# Substitutions at the interface of a minibinder for RsfS

The starting design is a 69-residue helical minibinder directed at ribosomal silencing factor RsfS from Acidobacteriota.

Target sequence: MDAEIFSRLQKVVAAMEAKKAYHLLALDVSGKTSIADAFVLCSVASSRQAQAVADEVDRVLAQAGVHALSVEGYLHGTWILMDYGDFVLHIFQEDRREYYGLERLWGDAPDITAALRPPQSL

Starting binder sequence: SREELVRIINEILKRFLEFVGNPDEELVEKILRGEPIDEEDVEKFIKMGVRGPARFMAEVKLDLLRANR

Predicted starting complex, target first:
Amino acid sequence: MDAEIFSRLQKVVAAMEAKKAYHLLALDVSGKTSIADAFVLCSVASSRQAQAVADEVDRVLAQAGVHALSVEGYLHGTWILMDYGDFVLHIFQEDRREYYGLERLWGDAPDITAALRPPQSL
Amino acid sequence: SREELVRIINEILKRFLEFVGNPDEELVEKILRGEPIDEEDVEKFIKMGVRGPARFMAEVKLDLLRANR
């Protein structure tokens, strides 16, 4: 995975955790699809939390000059998709995440979540 | 395998039916019956007026099928 993409994904995970998103999952899908190198999923408890996570990701990445190509589902806040081209983010209310089960599309894709986290969850 | 991928895609497309605006009855019935679907079926699904994040993910499914021909 490109080091700059990896650095941006580290910022994404930090932003998600800063807004108390849970069940974070980052998958290296570069061997599975040409659409993106990584998919990042997280869970939230409410529409307002979903919007707060999306806002924080947007804020942190914009500080590094990185902007989403598109954002879908923001107003509803049940499933927000943020397309950054090289990676795609999913912010789900948990029941929606379980219902759609999108993780199954990726089968044995490498789980890089732990590699993206800073060592501060003691 | 392509066969496992097709089964997973079919199940998720069933759940995406709530996002369609202009359903094609024949395709909807095929999806609900769990019949094997192909690239042409997914292209038709997208044309049923799929909205929001489900539209993006339907395009991803099409890419996955094309990559696993």

All structures here are computed, and every change in binding is a prediction, not a measurement.

The binder rests on the target through helices 1 and 4. From helix 1, I8, I12, F16 and F19 cover a largely hydrophobic surface formed by target W79, Y100, L102 and L105. Alongside them, binder E11 and E18 form salt bridges with target R104 and R96, respectively. Helix 4 stretches from P53, beside target W79, to D63, which hydrogen-bonds to target loop residues T33 and S34.

Each round alters the working design, meaning the best one so far, and is judged against it.

## Round 1: R15->K/F56->Y

On helix 1, binder R15 hydrogen-bonds to the backbone of target Y99 and lies against Y99 and Y100, near the target's positively charged R104. On helix 4, binder F56 touches target I35, L81, D83 and V88.

The pair brings a predicted gain and becomes the working design. K15 keeps the arginine's contacts, while Y56 trades target D83 for F39. Lysine may sit more comfortably near R104, though it is also positive, but this round cannot separate the two substitutions.

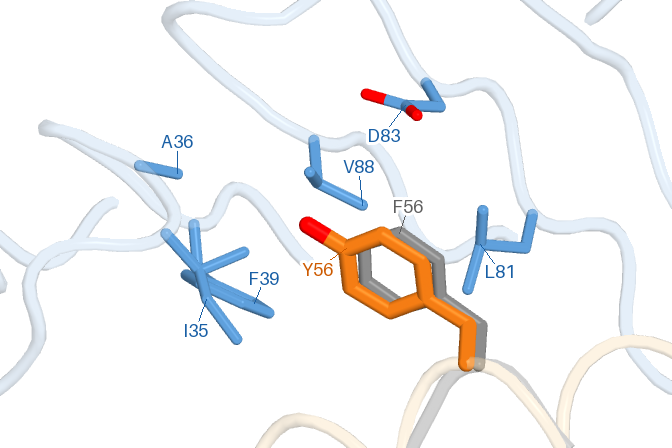
F56->Y is shown with the old side chain in gray, the new one in orange, and target I35, A36, F39, L81, D83 and V88 in blue. Throughout, dashed lines are the polar contacts of just the one model drawn; some don't hold up in repeat predictions, and the text doesn't count them.

## Round 2: F19->I

Binder F19, on helix 1, rests against the rings of target W79 and Y100. Isoleucine causes a large predicted loss, so F19 stays.

The variant cannot be placed reliably on the target, leaving its contacts unknown. A flat ring probably fits these aromatic neighbors in a way that a shorter, branched side chain cannot, even though both are hydrophobic.

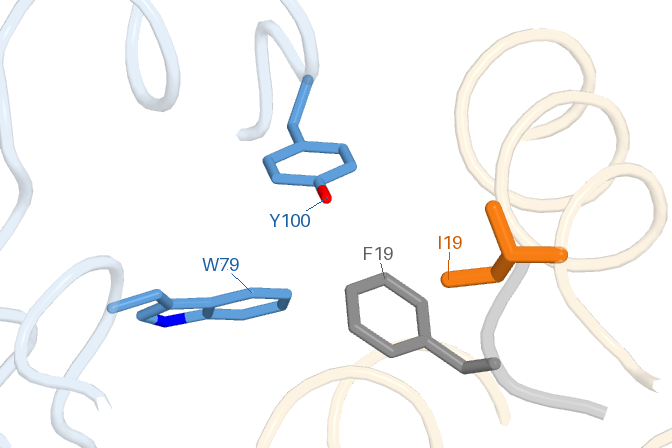
F19->I is overlaid on the earlier design's pose, beside target W79 and Y100.

## Round 3: V60->W

Binder V60 points from helix 4 toward target I35 and W106. With tryptophan there, the predicted loss is large, and valine is retained.

W60 keeps both partners and also reaches target A36, F39 and V88. However, binder Y56 loses target I35 and F39, and binder L64 loses target K32. The big ring seems to make its new contacts by crowding its neighbors out of theirs.

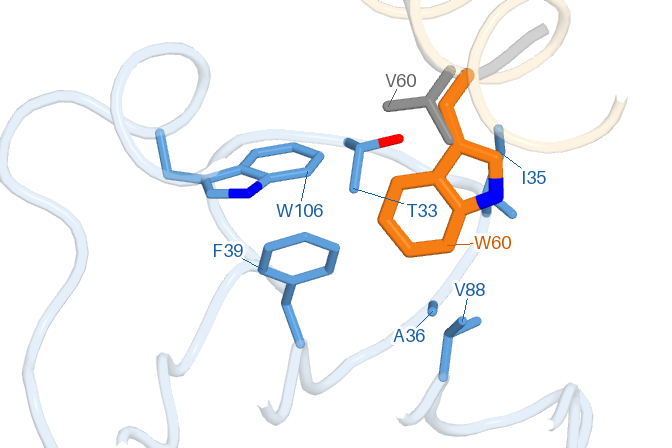
V60->W appears among target T33, I35, A36, F39, V88 and W106.

## Round 4: Y56->F

This substitution removes the hydroxyl from binder Y56, which touches target I35, F39, L81 and V88. Predicted binding is essentially unchanged, and the working design keeps tyrosine.

F56 holds the same contacts and adds target D83, so the hydroxyl appears dispensable. Because this variant differs from the start only by R15->K, it also points to lysine as the likely source of the predicted gain in round 1.

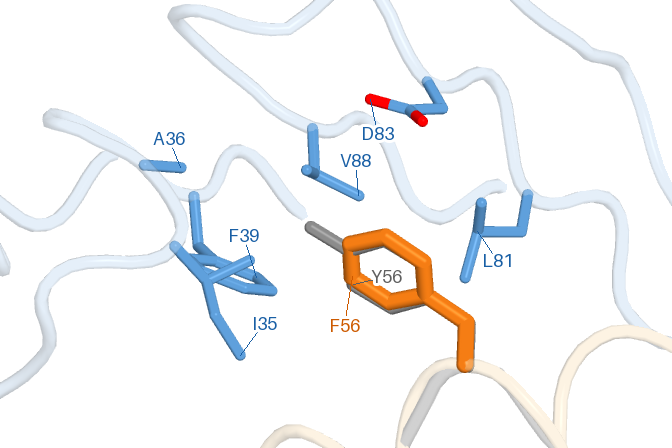
Y56->F is drawn with target I35, A36, F39, L81, D83 and V88.

## Round 5: I8->T

Binder I8, on helix 1, leans against target R104. A large predicted loss follows, and threonine is discarded.

T8 still touches R104, while binder Y56 loses target F39. These contacts explain little, but a smaller, more polar residue may cover the nonpolar part of the arginine side chain less well. Threonine is also less favorable in a helix.

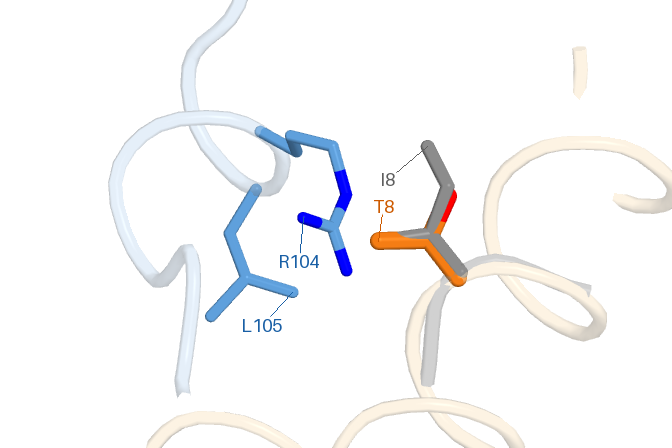
I8->T is shown next to target R104 and L105.

## Round 6: P53->V

Binder P53, on helix 4, nestles against target E72, G73, W79 and L81. Valine produces a large predicted loss and is not carried forward.

No dependable bound arrangement emerges. Proline's compact ring may suit the close approach to target G73, and its restricted backbone may help shape this end of the helix.

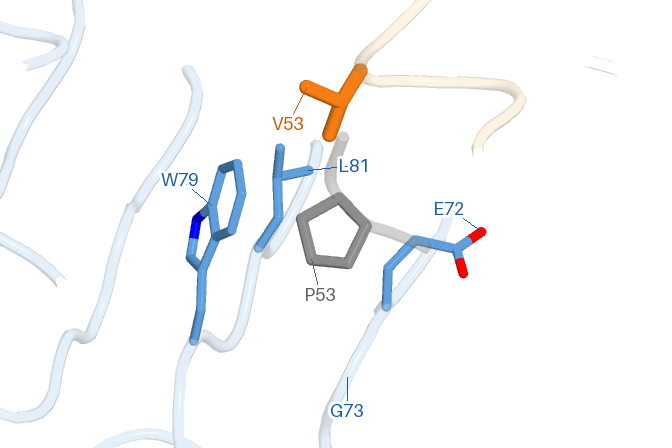
P53->V is superimposed on the earlier design's pose, with target E72, G73, W79 and L81.

## Round 7: P53->I/V60->L

Two helix 4 residues change together: P53, which meets target E72, G73, W79 and L81, and V60, which meets target I35 and W106. The result is a large predicted loss, and neither substitution is kept.

The modelled placement is too uncertain to yield contacts. Isoleucine resembles the valine of round 6, so removing proline could be enough to explain the result, though the leucine may contribute too.

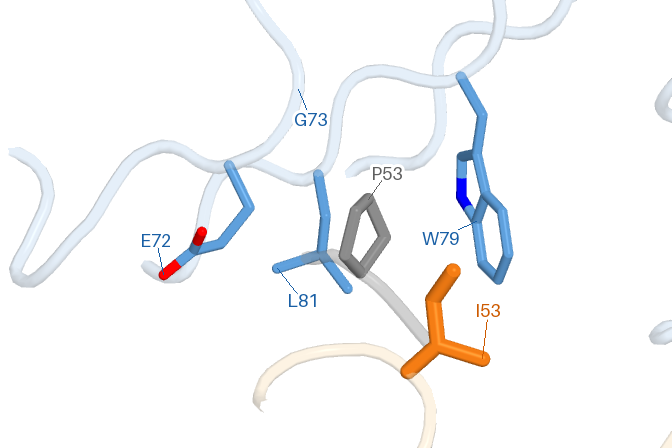
P53->I is laid onto the earlier design's pose near target E72, G73, W79 and L81.

## Round 8: M57->S

Binder M57 extends from helix 4 to target F39, W79, H90 and L102. Serine leaves predicted binding about level, and methionine remains.

S57 touches only W79. Elsewhere, binder I8 picks up target L105 and binder V60 picks up target F39, while binder Y56 and L64 lose target F39 and K32, respectively. Small rearrangements may compensate for the missing bulk. A residue with many neighbors is not necessarily essential.

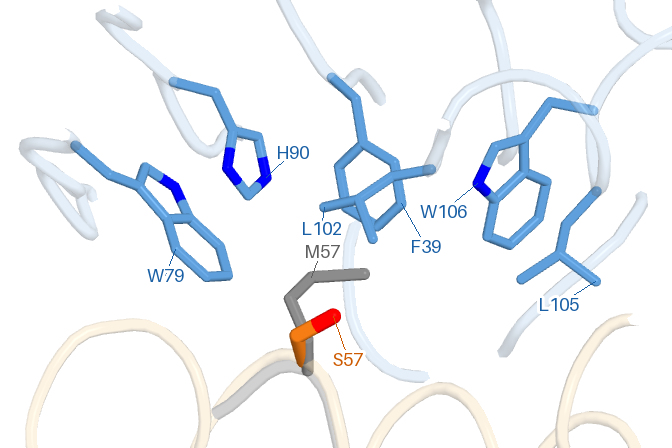
M57->S is shown among target F39, W79, H90, L102, L105 and W106.

## Round 9: K15->R/A67->E

Binder K15 lies against target Y99 and Y100 and hydrogen-bonds to the Y99 backbone. Binder A67, near the end of helix 4, only grazes target K32. Together the substitutions give a large predicted loss, and both are dropped.

R15 touches both tyrosines but lacks the hydrogen bond, and E67 just brushes target K32 and S34. The missing bond may matter, as may a new charge without a firm partner. Neither substitution can be blamed alone.

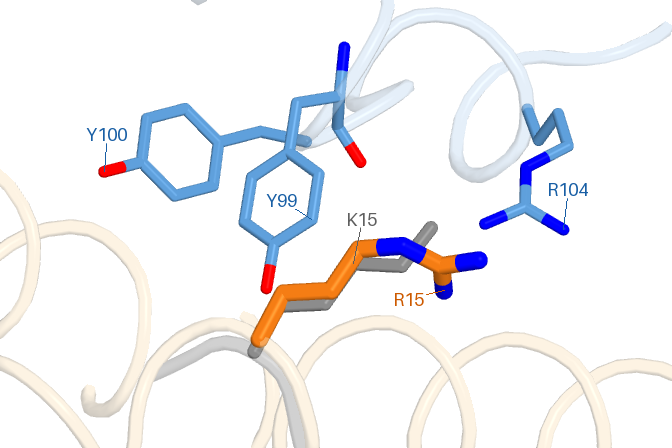
K15->R is drawn beside target Y99, Y100 and R104.

## Round 10: E11->Y/Y56->I

Binder E11, on helix 1, forms a salt bridge with target R104, while binder Y56 contacts target I35, F39, L81 and V88. The predicted loss is large, so the working design stands.

There is no trustworthy model of the new interface. Tyrosine cannot supply the charge that pairs with R104, which is a plausible cause, but position 56 loses its ring at the same time.

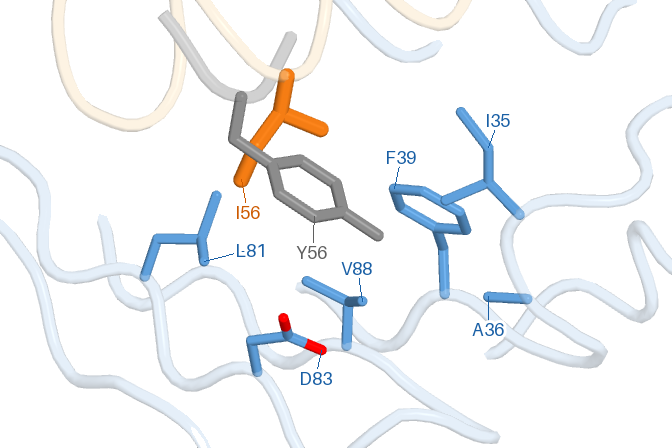
Y56->I is overlaid on the earlier design's pose, with target I35, A36, F39, L81, D83 and V88.

## Round 11: Y56->W

Tryptophan replaces binder Y56 amid target I35, F39, L81 and V88. It leads to a large predicted loss and is set aside.

W56 retains all these partners and adds target D83, so the contacts alone do not explain the outcome. The double ring may be too bulky to settle into a space that accepts phenylalanine and tyrosine.

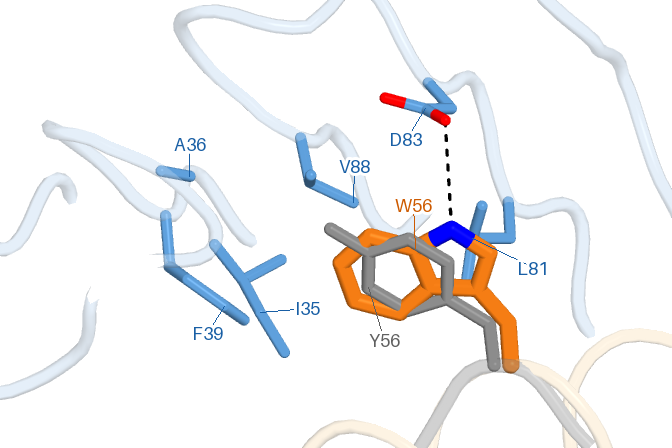
Y56->W appears with target I35, A36, F39, L81, D83 and V88.

## Round 12: V60->L

Binder V60, in contact with target I35 and W106, now changes to leucine by itself. The outcome is a large predicted loss, and V60 stays.

The variant finds no well-defined position on the target. Since both leucine and tryptophan fare badly, the site probably has little room beyond a valine. This substitution alone could also have accounted for round 7.

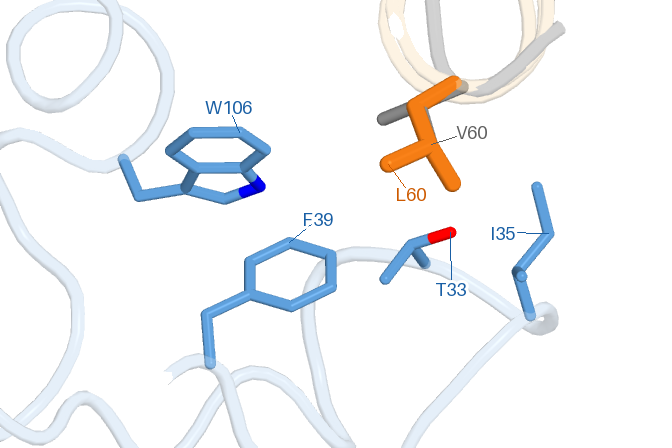
V60->L is shown with target T33, I35, F39 and W106.

## Round 13: E18->D

In the working design, E18 on helix 1 hydrogen-bonds to target Y100. Aspartate brings a large predicted loss, so glutamate is kept.

D18 makes no consistent contact with the target. It carries the same charge but is one carbon shorter, which suggests that reach is what matters here.

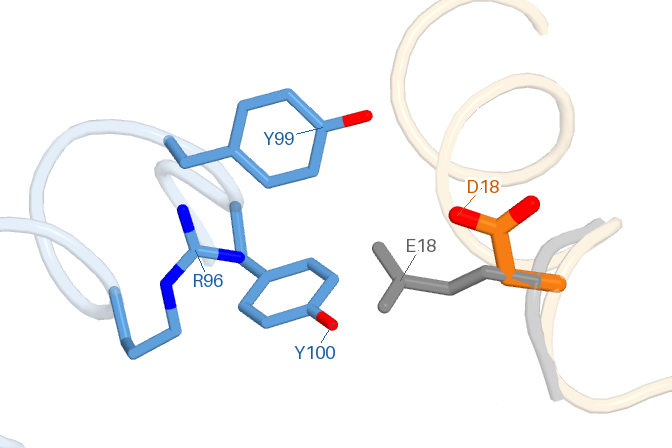
E18->D is drawn near target R96, Y99 and Y100.

## Round 14: E59->Y

Binder E59, on helix 4, makes only glancing contact with target I35. Tyrosine yields a predicted gain and joins the working design.

Y59 likewise only skims I35, so direct contacts offer no explanation. Removing a negative charge beside a hydrophobic patch might help, or the effect may arise within the binder itself.

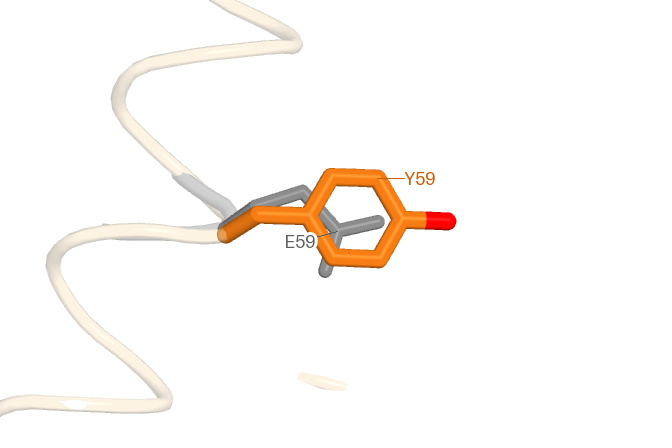
E59->Y is shown with no target residue close enough to be drawn.

## Round 15: A67->R

Binder A67 sits at the edge of the interface, scarcely reaching target K32. Arginine makes no appreciable difference to predicted binding, and alanine stays.

R67 hydrogen-bonds to the backbone of target K32 and lies against target K32 and T33. At such a peripheral site, the cost of shedding water and fixing a flexible side chain may cancel the benefit of those contacts.

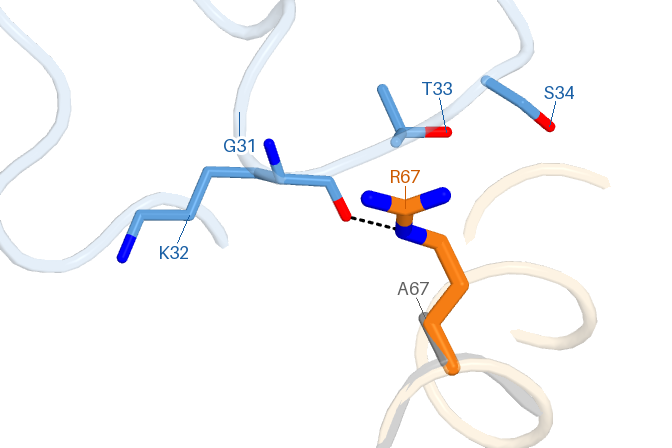
A67->R appears beside target G31, K32, T33 and S34.

## Round 16: K61->L

Binder K61, on helix 4, lies against target L105. A predicted gain results, and leucine is carried forward.

L61 touches the same residue, while binder A54 eases away from target W79. The likely benefit is a better chemical match: leucine presents a wholly nonpolar side chain to L105, where lysine brought a charge with no partner on the target.

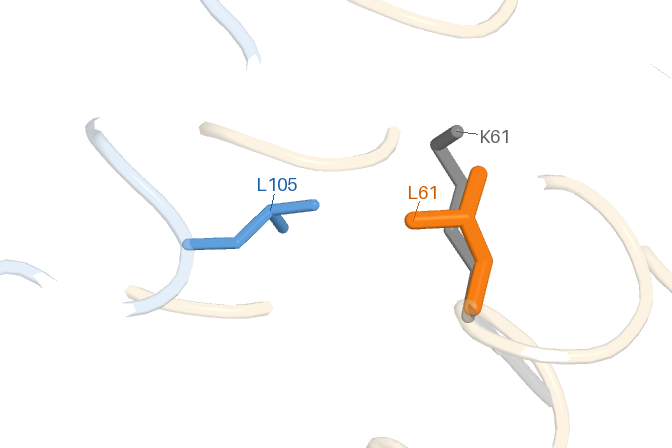
K61->L is shown against target L105.

## Round 17: P53->W/A54->L

Binder P53 contacts target E72, G73, W79 and L81, and its helix 4 neighbor A54 lightly brushes W79. Enlarging both gives a large predicted loss, and the working design is unchanged.

W53 keeps proline's partners except G73, and L54 has no stable target contact. Binder F16, F19 and M57 also lose target L102, W79 and F39, respectively. The added bulk may shift both helices out of place, although proline's absence could matter in itself, as round 6 suggests.

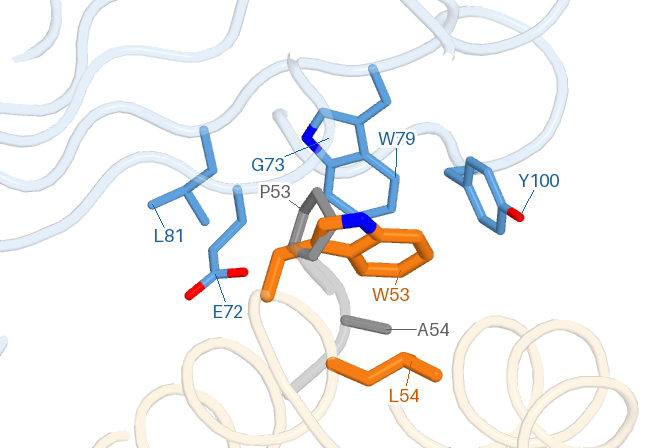
P53->W/A54->L is drawn with target E72, G73, W79, L81 and Y100.

## Round 18: Y56->I

Binder Y56 now touches target I35, L81, D83 and V88. With isoleucine in its place, predicted binding holds roughly steady, and tyrosine is retained.

I56 touches only target L81, which binder M57 now reaches as well. A ring therefore seems unnecessary here. This casts suspicion on E11->Y in round 10, though the working design has since changed at positions 59 and 61.

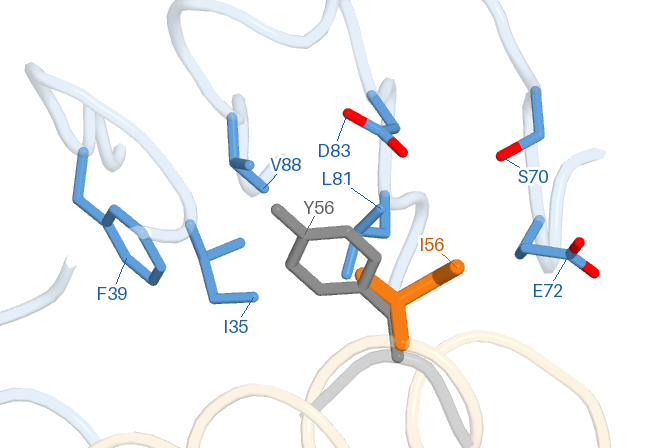
Y56->I is shown among target I35, F39, S70, E72, L81, D83 and V88.

## The resulting design: R15->K/F56->Y/E59->Y/K61->L

The best design overall is the one from round 16. It shows a large predicted gain over the start, and its interface is modelled with confidence.

Final binder sequence: SREELVRIINEILKKFLEFVGNPDEELVEKILRGEPIDEEDVEKFIKMGVRGPARYMAYVLLDLLRANR

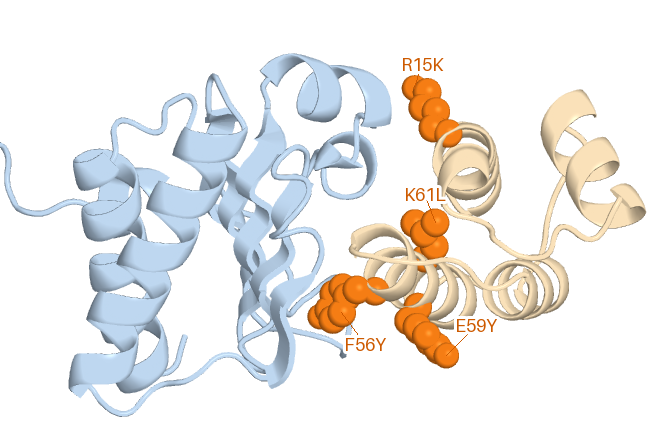
The whole final complex is shown with the target in pale blue, the binder in pale orange, and the side chains that differ from the start as orange spheres.

## What RsfS wants from a binder

On helix 1, the predictions favor hydrophobic I8 against target R104, aromatic F19 against target W79 and Y100, and a glutamate at 18 long enough to reach Y100. Less directly, they support lysine at 15 and an acidic E11 paired with target R104.

On helix 4, they favor proline at 53 beside target G73 and W79, a small valine at 60 against target I35 and W106, and leucine at 61 against target L105. Tyrosine is preferred to glutamate at 59, for unclear reasons. Position 56 accepts phenylalanine, tyrosine or isoleucine, while serine at 57 and arginine at 67 change little. Binder I12, F16 and L64 add hydrophobic contacts and D63 hydrogen-bonds to target T33 and S34, but none of these is tested by substitution.

The predictions argue against replacing P53, enlarging V60, putting tryptophan at 56, or shrinking the side chains at 8, 18 and 19. On this surface, they favor side chains of fitting size and chemistry over those that simply touch more of the target.